Biochemist: The target is a bacterial glutaredoxin domain-containing protein: MIKLKIYGSKNCKVCEKIKKSLENLKRKDVEYKEIENLSKEDLKELKEILKEKKEAELPLVVEGDQVCELITSEDVILAKCGNKIRVIYEKDYNEAIEVLRFFLK

The starting binder is this nanobody: QVQLVESGGGLVQAEGSLRLSCLVSGDIDDINGDGWYRQAPGKQREFVARIYFVVLGVYADSVRGRFTISKDNSKKTLYLQMGSLQPEDTAVYYCRLGDDDSYWGQGTQVTVSS

In silico complex, binder last:
Amino acid sequence: MIKLKIYGSKNCKVCEKIKKSLENLKRKDVEYKEIENLSKEDLKELKEILKEKKEAELPLVVEGDQVCELITSEDVILAKCGNKIRVIYEKDYNEAIEVLRFFLK
Amino acid sequence: QVQLVESGGGLVQAEGSLRLSCLVSGDIDDINGDGWYRQAPGKQREFVARIYFVVLGVYADSVRGRFTISKDNSKKTLYLQMGSLQPEDTAVYYCRLGDDDSYWGQGTQVTVSS
Repeated sequence: MIKLKIYGSKNCKVCEKIKKSLENLKRKDVEYKEIENLSKEDLKELKEILKEKKEAELPLVVEGDQVCELITSEDVILAKCGNKIRVIYEKDYNEAIEVLRFFLK
Repeated sequence: QVQLVESGGGLVQAEGSLRLSCLVSGDIDDINGDGWYRQAPGKQREFVARIYFVVLGVYADSVRGRFTISKDNSKKTLYLQMGSLQPEDTAVYYCRLGDDDSYWGQGTQVTVSS
């Protein structure tokens, strides 16, 4: 139902760490896409998302047409999309809660 | 007859800043994924930064947060703003067009003293 897209690059170590974390989860609600291998349709969508931006950086997390804030630790990956927080990867539920407490203060 | 001319290198103290420019001359298709690489003495050339869609930067971990890549398509110029420079940033910096190894500049020396 909810679908997140994460754009990464082979030239980005943080991106590769996220890619490896996601490969073990087999989630259908999160996609990882490499900027070097985007389809023409993906390219059009990404250009539309970025058209109002002055600058952006990979890894880029998108929900629909909204750019989300990526929060990472060794064992947790979260996306904050507006007021909503999506758990992309967690090794342990208690670790995810602790990361959320740090981020939300 | 595509030529790449890097400029902006020089000698700078640690914690200083430099801005590198890469002017593209000649006729060439718009190539996405332009970037900067560097090579220190005795080391292999390494990736520094690349830019897609004029705004989307990709950075090596060693320079993330300190360097900013940008591009001005109207001037056919690629930039690298380097801040908080450290001695380990000392290298010859090369610009590169696209993902293809066919188009490299001559390089510009950046030397950071301690």

Structural biologist: Every structure and binding effect we discuss is predicted by computation, not measured in a laboratory.

Biochemist: Numbering each chain sequentially, should the binder with F53Y and G57R be considered a gain-of-binding variant?

Structural biologist: No, predicted binding is about neutral. In CDR2, R57 keeps the backbone hydrogen bonds to target A56 and L58 and adds a salt bridge to target E55. But the more polar Y53 loses the target's helical L46, K47 and L50, so the effects may cancel. The starting design remains the running best.

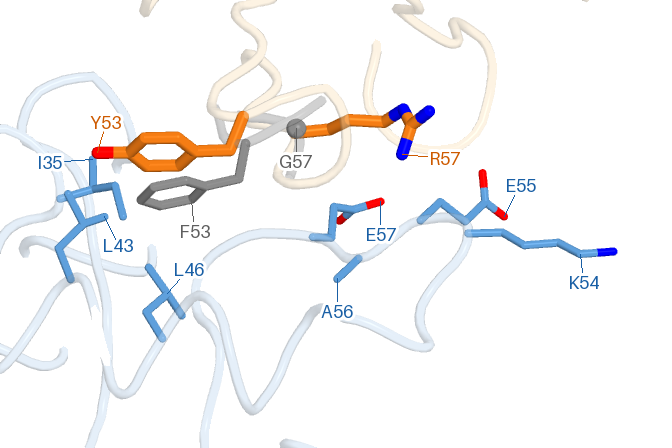
F53Y and G57R near target I35, L43 and E55, with old side chains gray, new ones orange and target residues blue. Dashes in these pictures mark polar contacts in a single prediction; the text follows the consensus of the predictions, so the two can differ.

Biochemist: True or false: the candidate with F53W and V55Y binds less tightly than the running best.

Structural biologist: True, it is predicted to bind less tightly. Binder F53 and V55 both lie against target L50, where larger rings might crowd each other. That is a guess, since the candidate has no reliable placement.

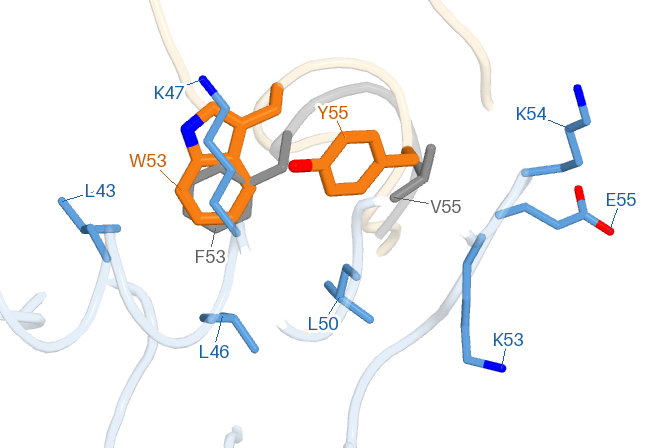
F53W and V55Y near target L46, L50 and K54.

Biochemist: Tell me if L56I with G57R compromises binding.

Structural biologist: Yes, predicted binding is compromised. Binder L56 nestles between target L50 and the strand from A56 to L58. Isoleucine branches nearer the backbone and may fit poorly, but the complex is too uncertain to blame either mutation.

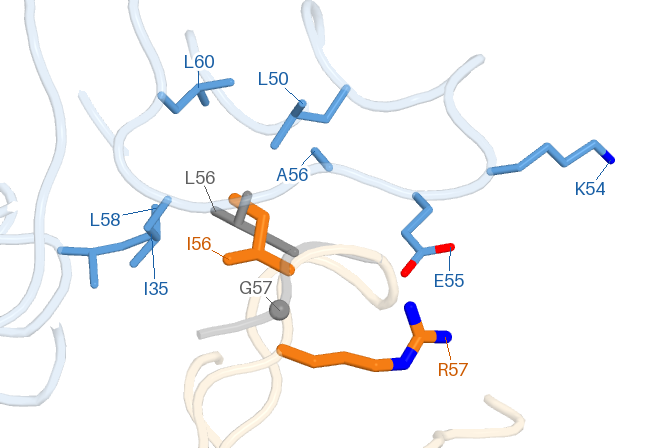
L56I and G57R near target L50, E55 and L58.

Biochemist: Does G57K enhance binding to the target?

Structural biologist: Yes, it greatly enhances predicted binding and becomes the running best. Lysine preserves glycine's backbone bonds to target A56 and L58 and adds a salt bridge to target E55, probably reinforcing the strand pairing. Elsewhere, binder I31 gains target K44 and binder L56 gains target L46, while binder F53 and V55 leave target L50.

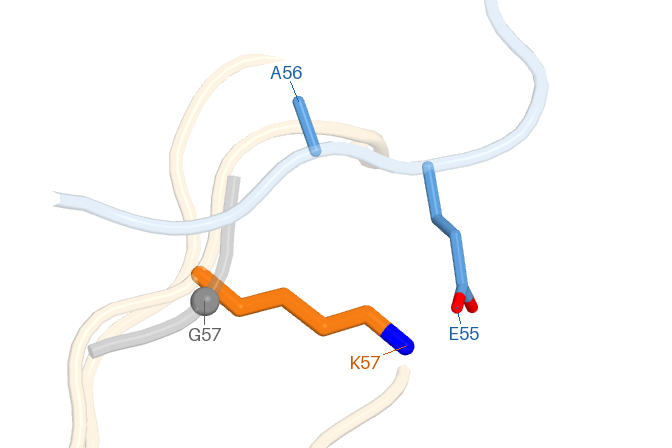
G57K beside target E55 and A56.

Biochemist: Should Y52F with V54D be considered a gain-of-binding candidate?

Structural biologist: No, modelled binding is about the same, so neither is kept. Without its hydroxyl, the binder's ring at 52 stays on target I35 and trades target L43 for E36 and L58. Binder position 54 makes no lasting contact as valine or aspartate.

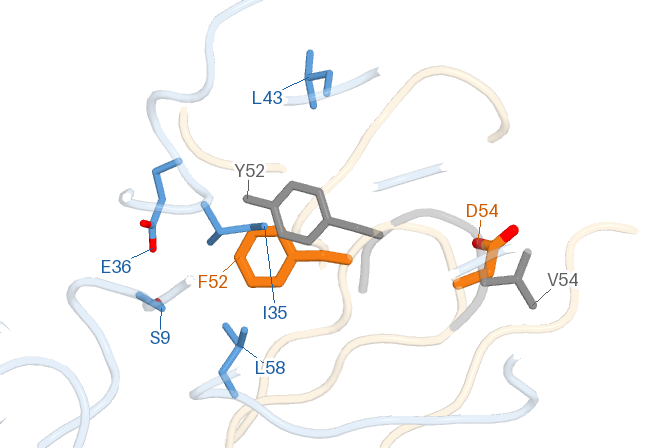
Y52F and V54D with target I35, E36 and L58.

Biochemist: True or false: F53W with Y59I binds less tightly than the running best.

Structural biologist: True, computed binding is weaker. Binder W53 adds target L50, and I59 still meets target E57. However, binder I31 loses target L43 and K44, and binder L56 loses target L46, so the bulkier ring may unsettle its neighbours.

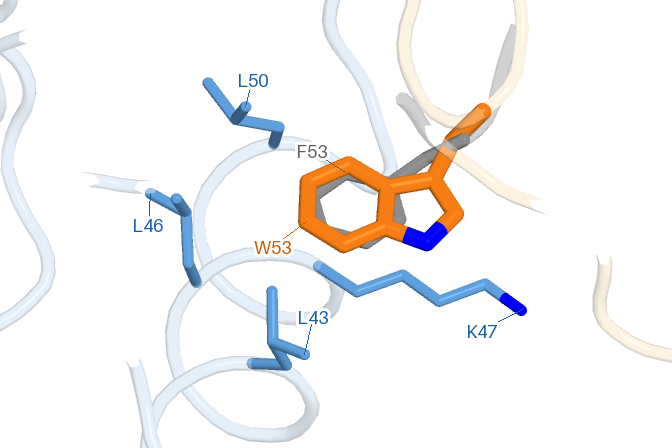
F53W against target L43, L46, K47 and L50.

Biochemist: Tell me if L56T with Y59D compromises binding.

Structural biologist: Yes, predicted binding is severely compromised, and no dependable complex emerges. Threonine would offer target L46, L50 and L58 less hydrophobic surface, while aspartate would put a negative charge where tyrosine rests on target E57. Either could hurt.

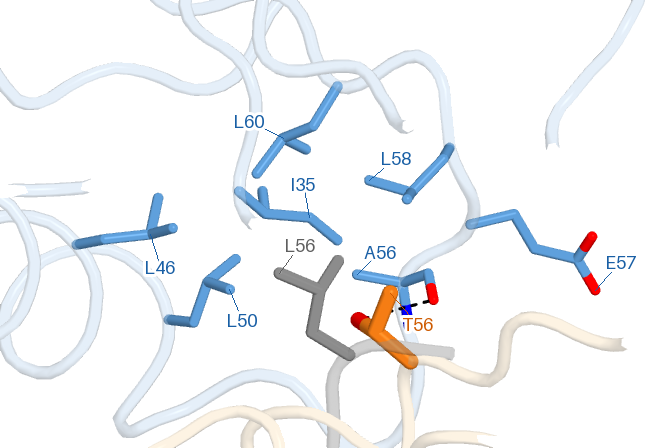
L56T among target L46, L50 and L58.

Biochemist: Does N32L with F53Y enhance binding?

Structural biologist: No, it sharply reduces predicted binding. Binder N32, in CDR1, only grazes target L43, whereas F53 rests on target L43, L46 and K47. A hydroxyl may suit that greasy patch poorly, but the new arrangement is too uncertain to tell.

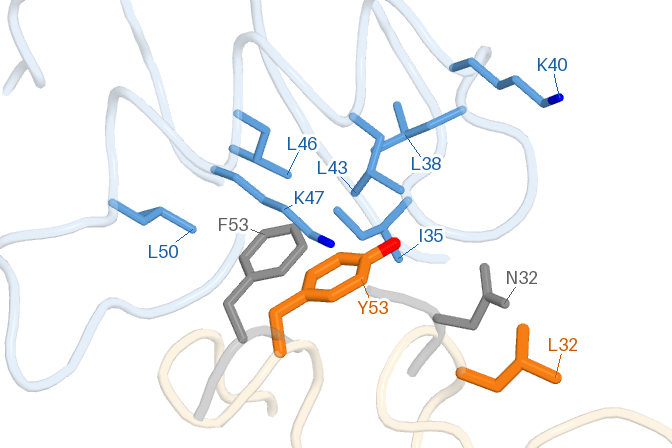
N32L and F53Y near target K40, L43 and L46.

Biochemist: Should I31V with F53L count as a gain of binding?

Structural biologist: No, it is expected to lose binding. Binder L53 retains phenylalanine's partners, but the shorter V31 gives up target L43, K44 and K47. Less hydrophobic cover on this helix may outweigh a new hydrogen bond from binder Y52 to target E36.

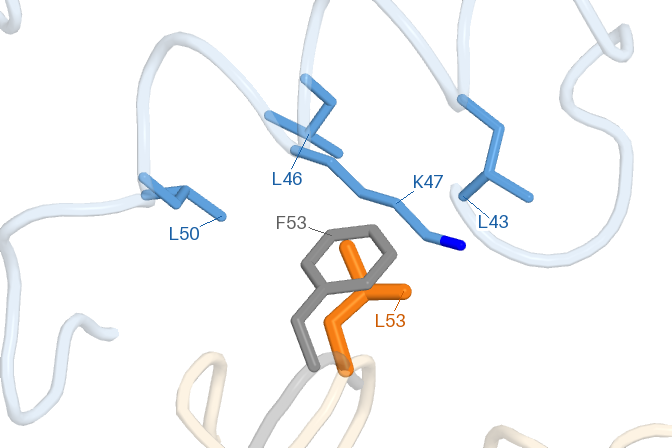
F53L beside target L43, L46 and K47.

Biochemist: True or false: F53Y with Y59L binds less tightly than the running best.

Structural biologist: True, far less tightly in the prediction. Binder Y53 keeps its helix contacts and adds target I35, but L59 hardly reaches target E57. The salt bridge from binder R50 to target E36 also disappears, as does binder I31's hold on target L43 and K44. Either mutation could be responsible.

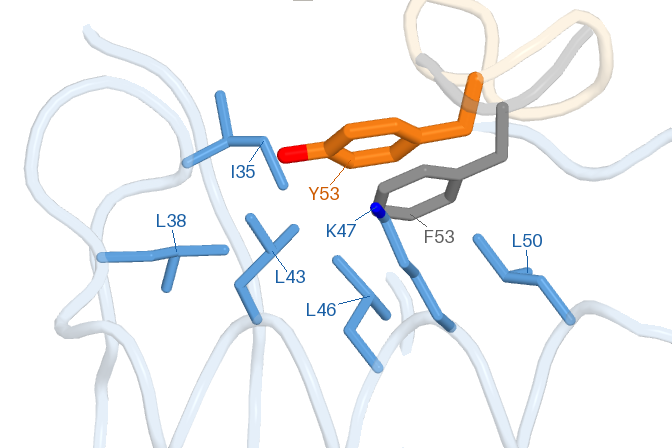
F53Y near target I35, L43, L46 and K47.

Biochemist: Tell me if Y52F with V58D compromises binding.

Structural biologist: It doesn't; it strengthens predicted binding, and both join G57K in the running best. Binder F52 keeps target I35 and L43. Binder D58 still touches target L58 and adds a hydrogen bond to the target's loop residue S9, which valine cannot make. That may outweigh having the like-charged target E36 nearby, though V58D is not tested alone.

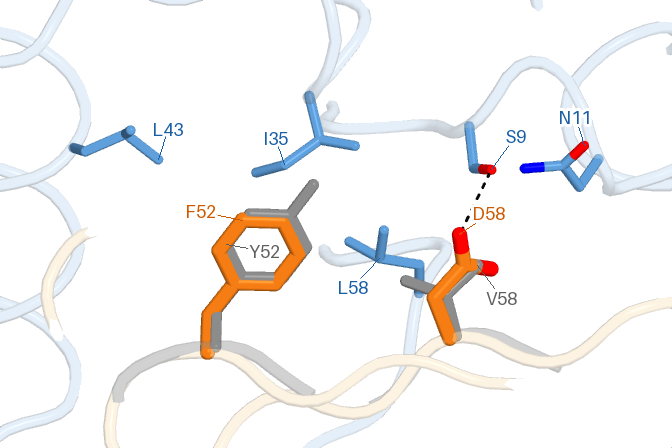
Y52F and V58D near target S9, I35, L43 and L58.

Biochemist: Does F53L with L56M enhance binding?

Structural biologist: No, computed binding falls steeply, with no trustworthy placement. Binder F53 and L56 share target L46 within a leucine-rich surface. Removing a ring while introducing a more flexible chain may loosen that fit.

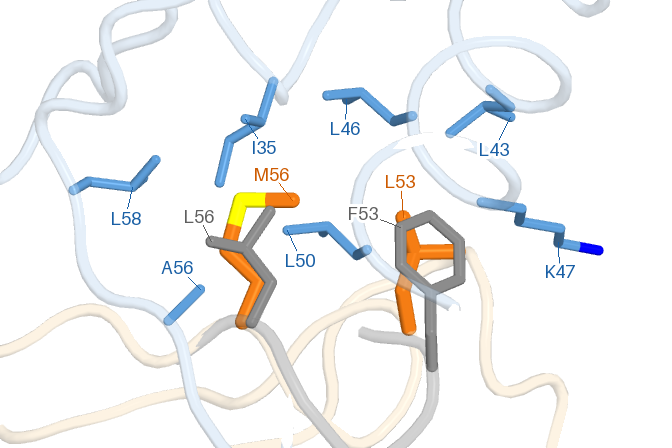
F53L and L56M near target L43, L46, L50 and L58.

Biochemist: Should I31W with F53W be considered a gain-of-binding candidate?

Structural biologist: No, predicted binding is about neutral, and the running best stands. Binder W53 covers target L43, L46 and K47 as phenylalanine does, while W31 loses isoleucine's contacts with target L43 and K44. A larger aromatic at 53 seems tolerable in this setting.

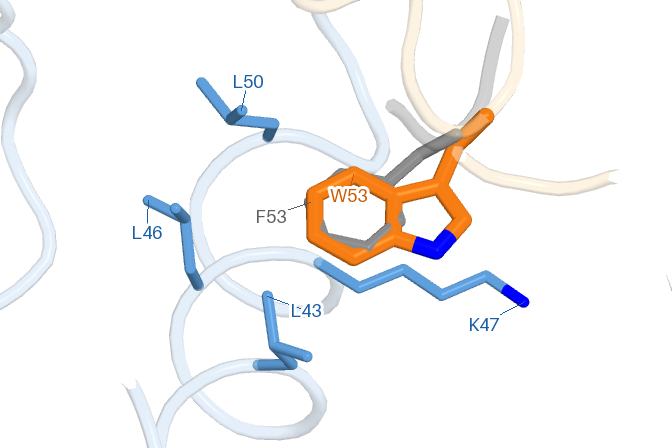
F53W beside target L43, L46 and K47.

Biochemist: True or false: V54D alone binds less tightly than the running best.

Structural biologist: False; modelled binding is roughly equal, and valine stays. Neither side chain engages the target steadily, which probably explains why a charge is tolerated despite some shifts in the contacts of binder V55 and L56.

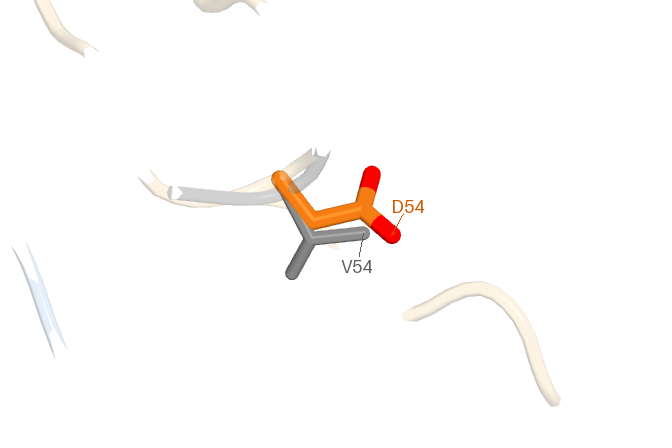
V54D, with no target residue close enough to draw.

Biochemist: Tell me if F52I with F53L compromises binding.

Structural biologist: Yes, predicted binding is badly compromised. Binder I52 keeps target I35, and L53 keeps target L46 and K47, but both lose target L43. The smaller aliphatic chains apparently cannot span the surface that the rings cover.

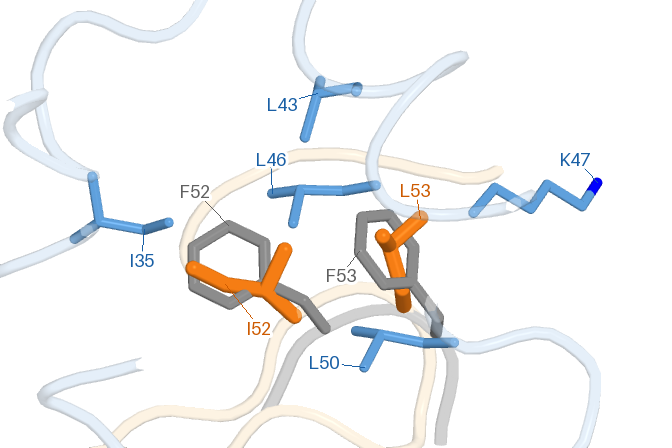
F52I and F53L near target I35, L43 and L46.

Biochemist: Does I28V with G98E enhance binding?

Structural biologist: Yes, it enhances predicted binding, and both mutations enter the running best. Neither binder position, 28 in CDR1 or 98 in CDR3, holds a stable target contact before or after. Binder F53 regains target L50, but the contacts don't explain how these mutations help.

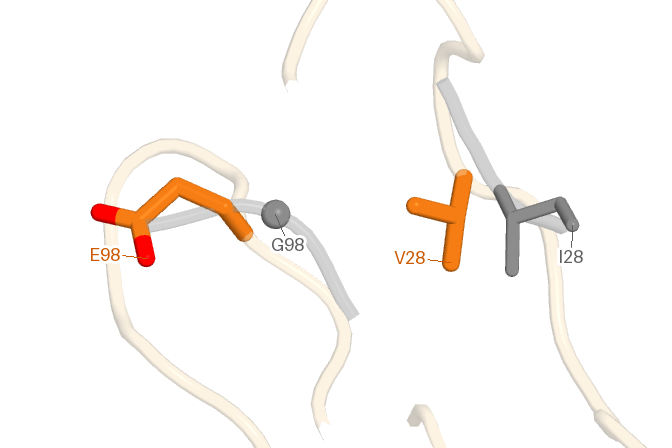
I28V and G98E, with no target residue near enough to show.

Biochemist: Should F52I with the reversion E98G count as a gain of binding?

Structural biologist: No, it loses a great deal of predicted binding. Binder I52 keeps target I35 but lets go of L43, while position 98 remains out of steady contact. Binder D30 loses its salt bridge to target K47, and binder I31 leaves target L43 and K44. The missing ring is a plausible cause, though the reversion may contribute.

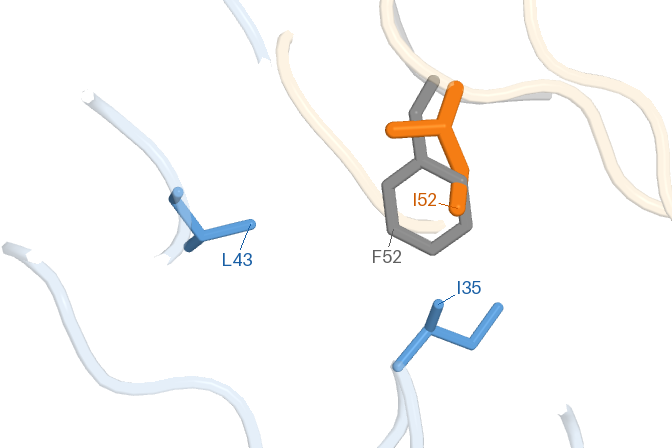
F52I beside target I35 and L43.

Biochemist: True or false: F53L alone binds less tightly than the running best.

Structural biologist: True, it is predicted to bind far less tightly. Leucine retains target L46 and K47 but loses L43 and L50. The binder's D30 salt bridge goes too, along with its I31 contacts to target K44 and K47. This isolates position 53 and suggests that its ring both covers the helix and helps seat CDR1.

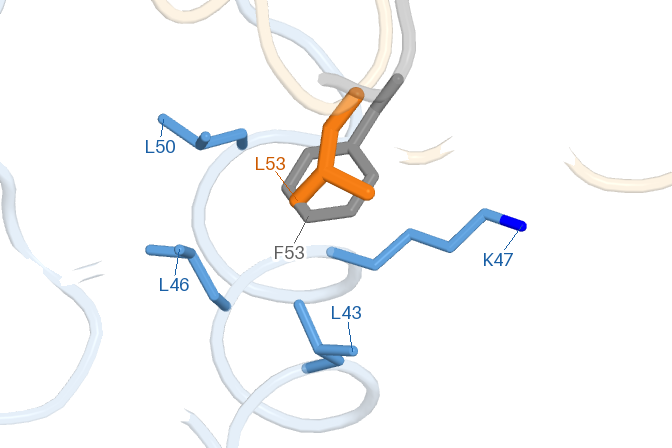
F53L with target L43, L46, K47 and L50.

Biochemist: Tell me if I31Q with D58K compromises binding.

Structural biologist: Yes, computed binding is heavily compromised. The binder's polar Q31 leaves target L43, K44 and K47. Binder K58 touches target C12 instead of bonding to target S9, and the binder's D30 salt bridge is lost. Removing the like charge near target E36 seems not to compensate, though the mutations' effects can't be separated.

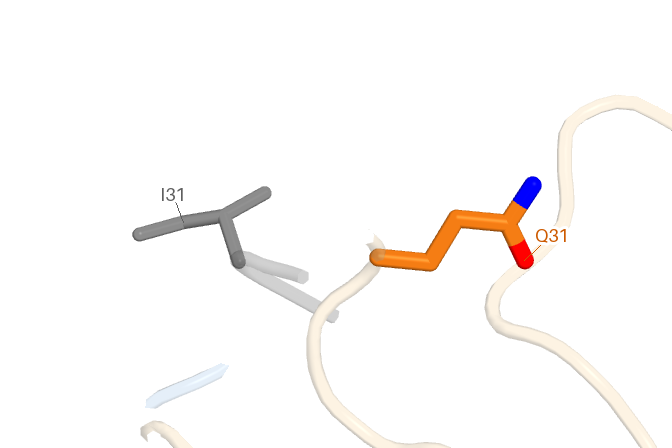
I31Q, with the old binder laid onto the new pose and no target residue close enough to draw.

Biochemist: Which design is best overall?

Structural biologist: The one carrying I28V, Y52F, G57K, V58D and G98E. It is predicted to bind far better than the start, with moderate confidence in its interface: QVQLVESGGGLVQAEGSLRLSCLVSGDVDDINGDGWYRQAPGKQREFVARIFFVVLKDYADSVRGRFTISKDNSKKTLYLQMGSLQPEDTAVYYCRLEDDDSYWGQGTQVTVSS

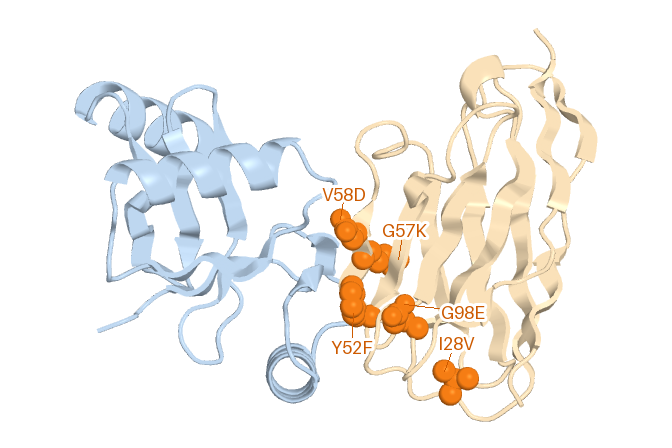
The final complex, with the target pale blue, the binder pale orange and side chains that differ from the start as orange spheres.

Biochemist: What does this target want from a binder?

Structural biologist: The predictions favor a CDR2 backbone paired, through binder positions 55 and 57, with the target strand at A56 and L58. Lysine at 57, facing target E55, is the clearest gain; arginine appears only in pairs that bring no improvement.

They also favor hydrophobic cover over target I35, L43, L46 and L50, supplied by binder phenylalanines at 52 and 53, leucine at 56 and isoleucine at 31. Around that core, binder D58 bonds to target S9, binder Y59 rests on target E57, and binder D30, R50 and R64 form salt bridges with target K47, E36 and E57 respectively. Binder V28 and E98 help as a pair for unclear reasons, and position 54 accepts valine or aspartate.

The predictions argue most directly against leucine at 53, and no candidate with tyrosine or tryptophan there improves. On the weaker evidence of paired mutations, they also disfavor isoleucine at 52, tyrosine at 55, glutamine at 31 with lysine at 58, and replacing the binder's L56 or Y59.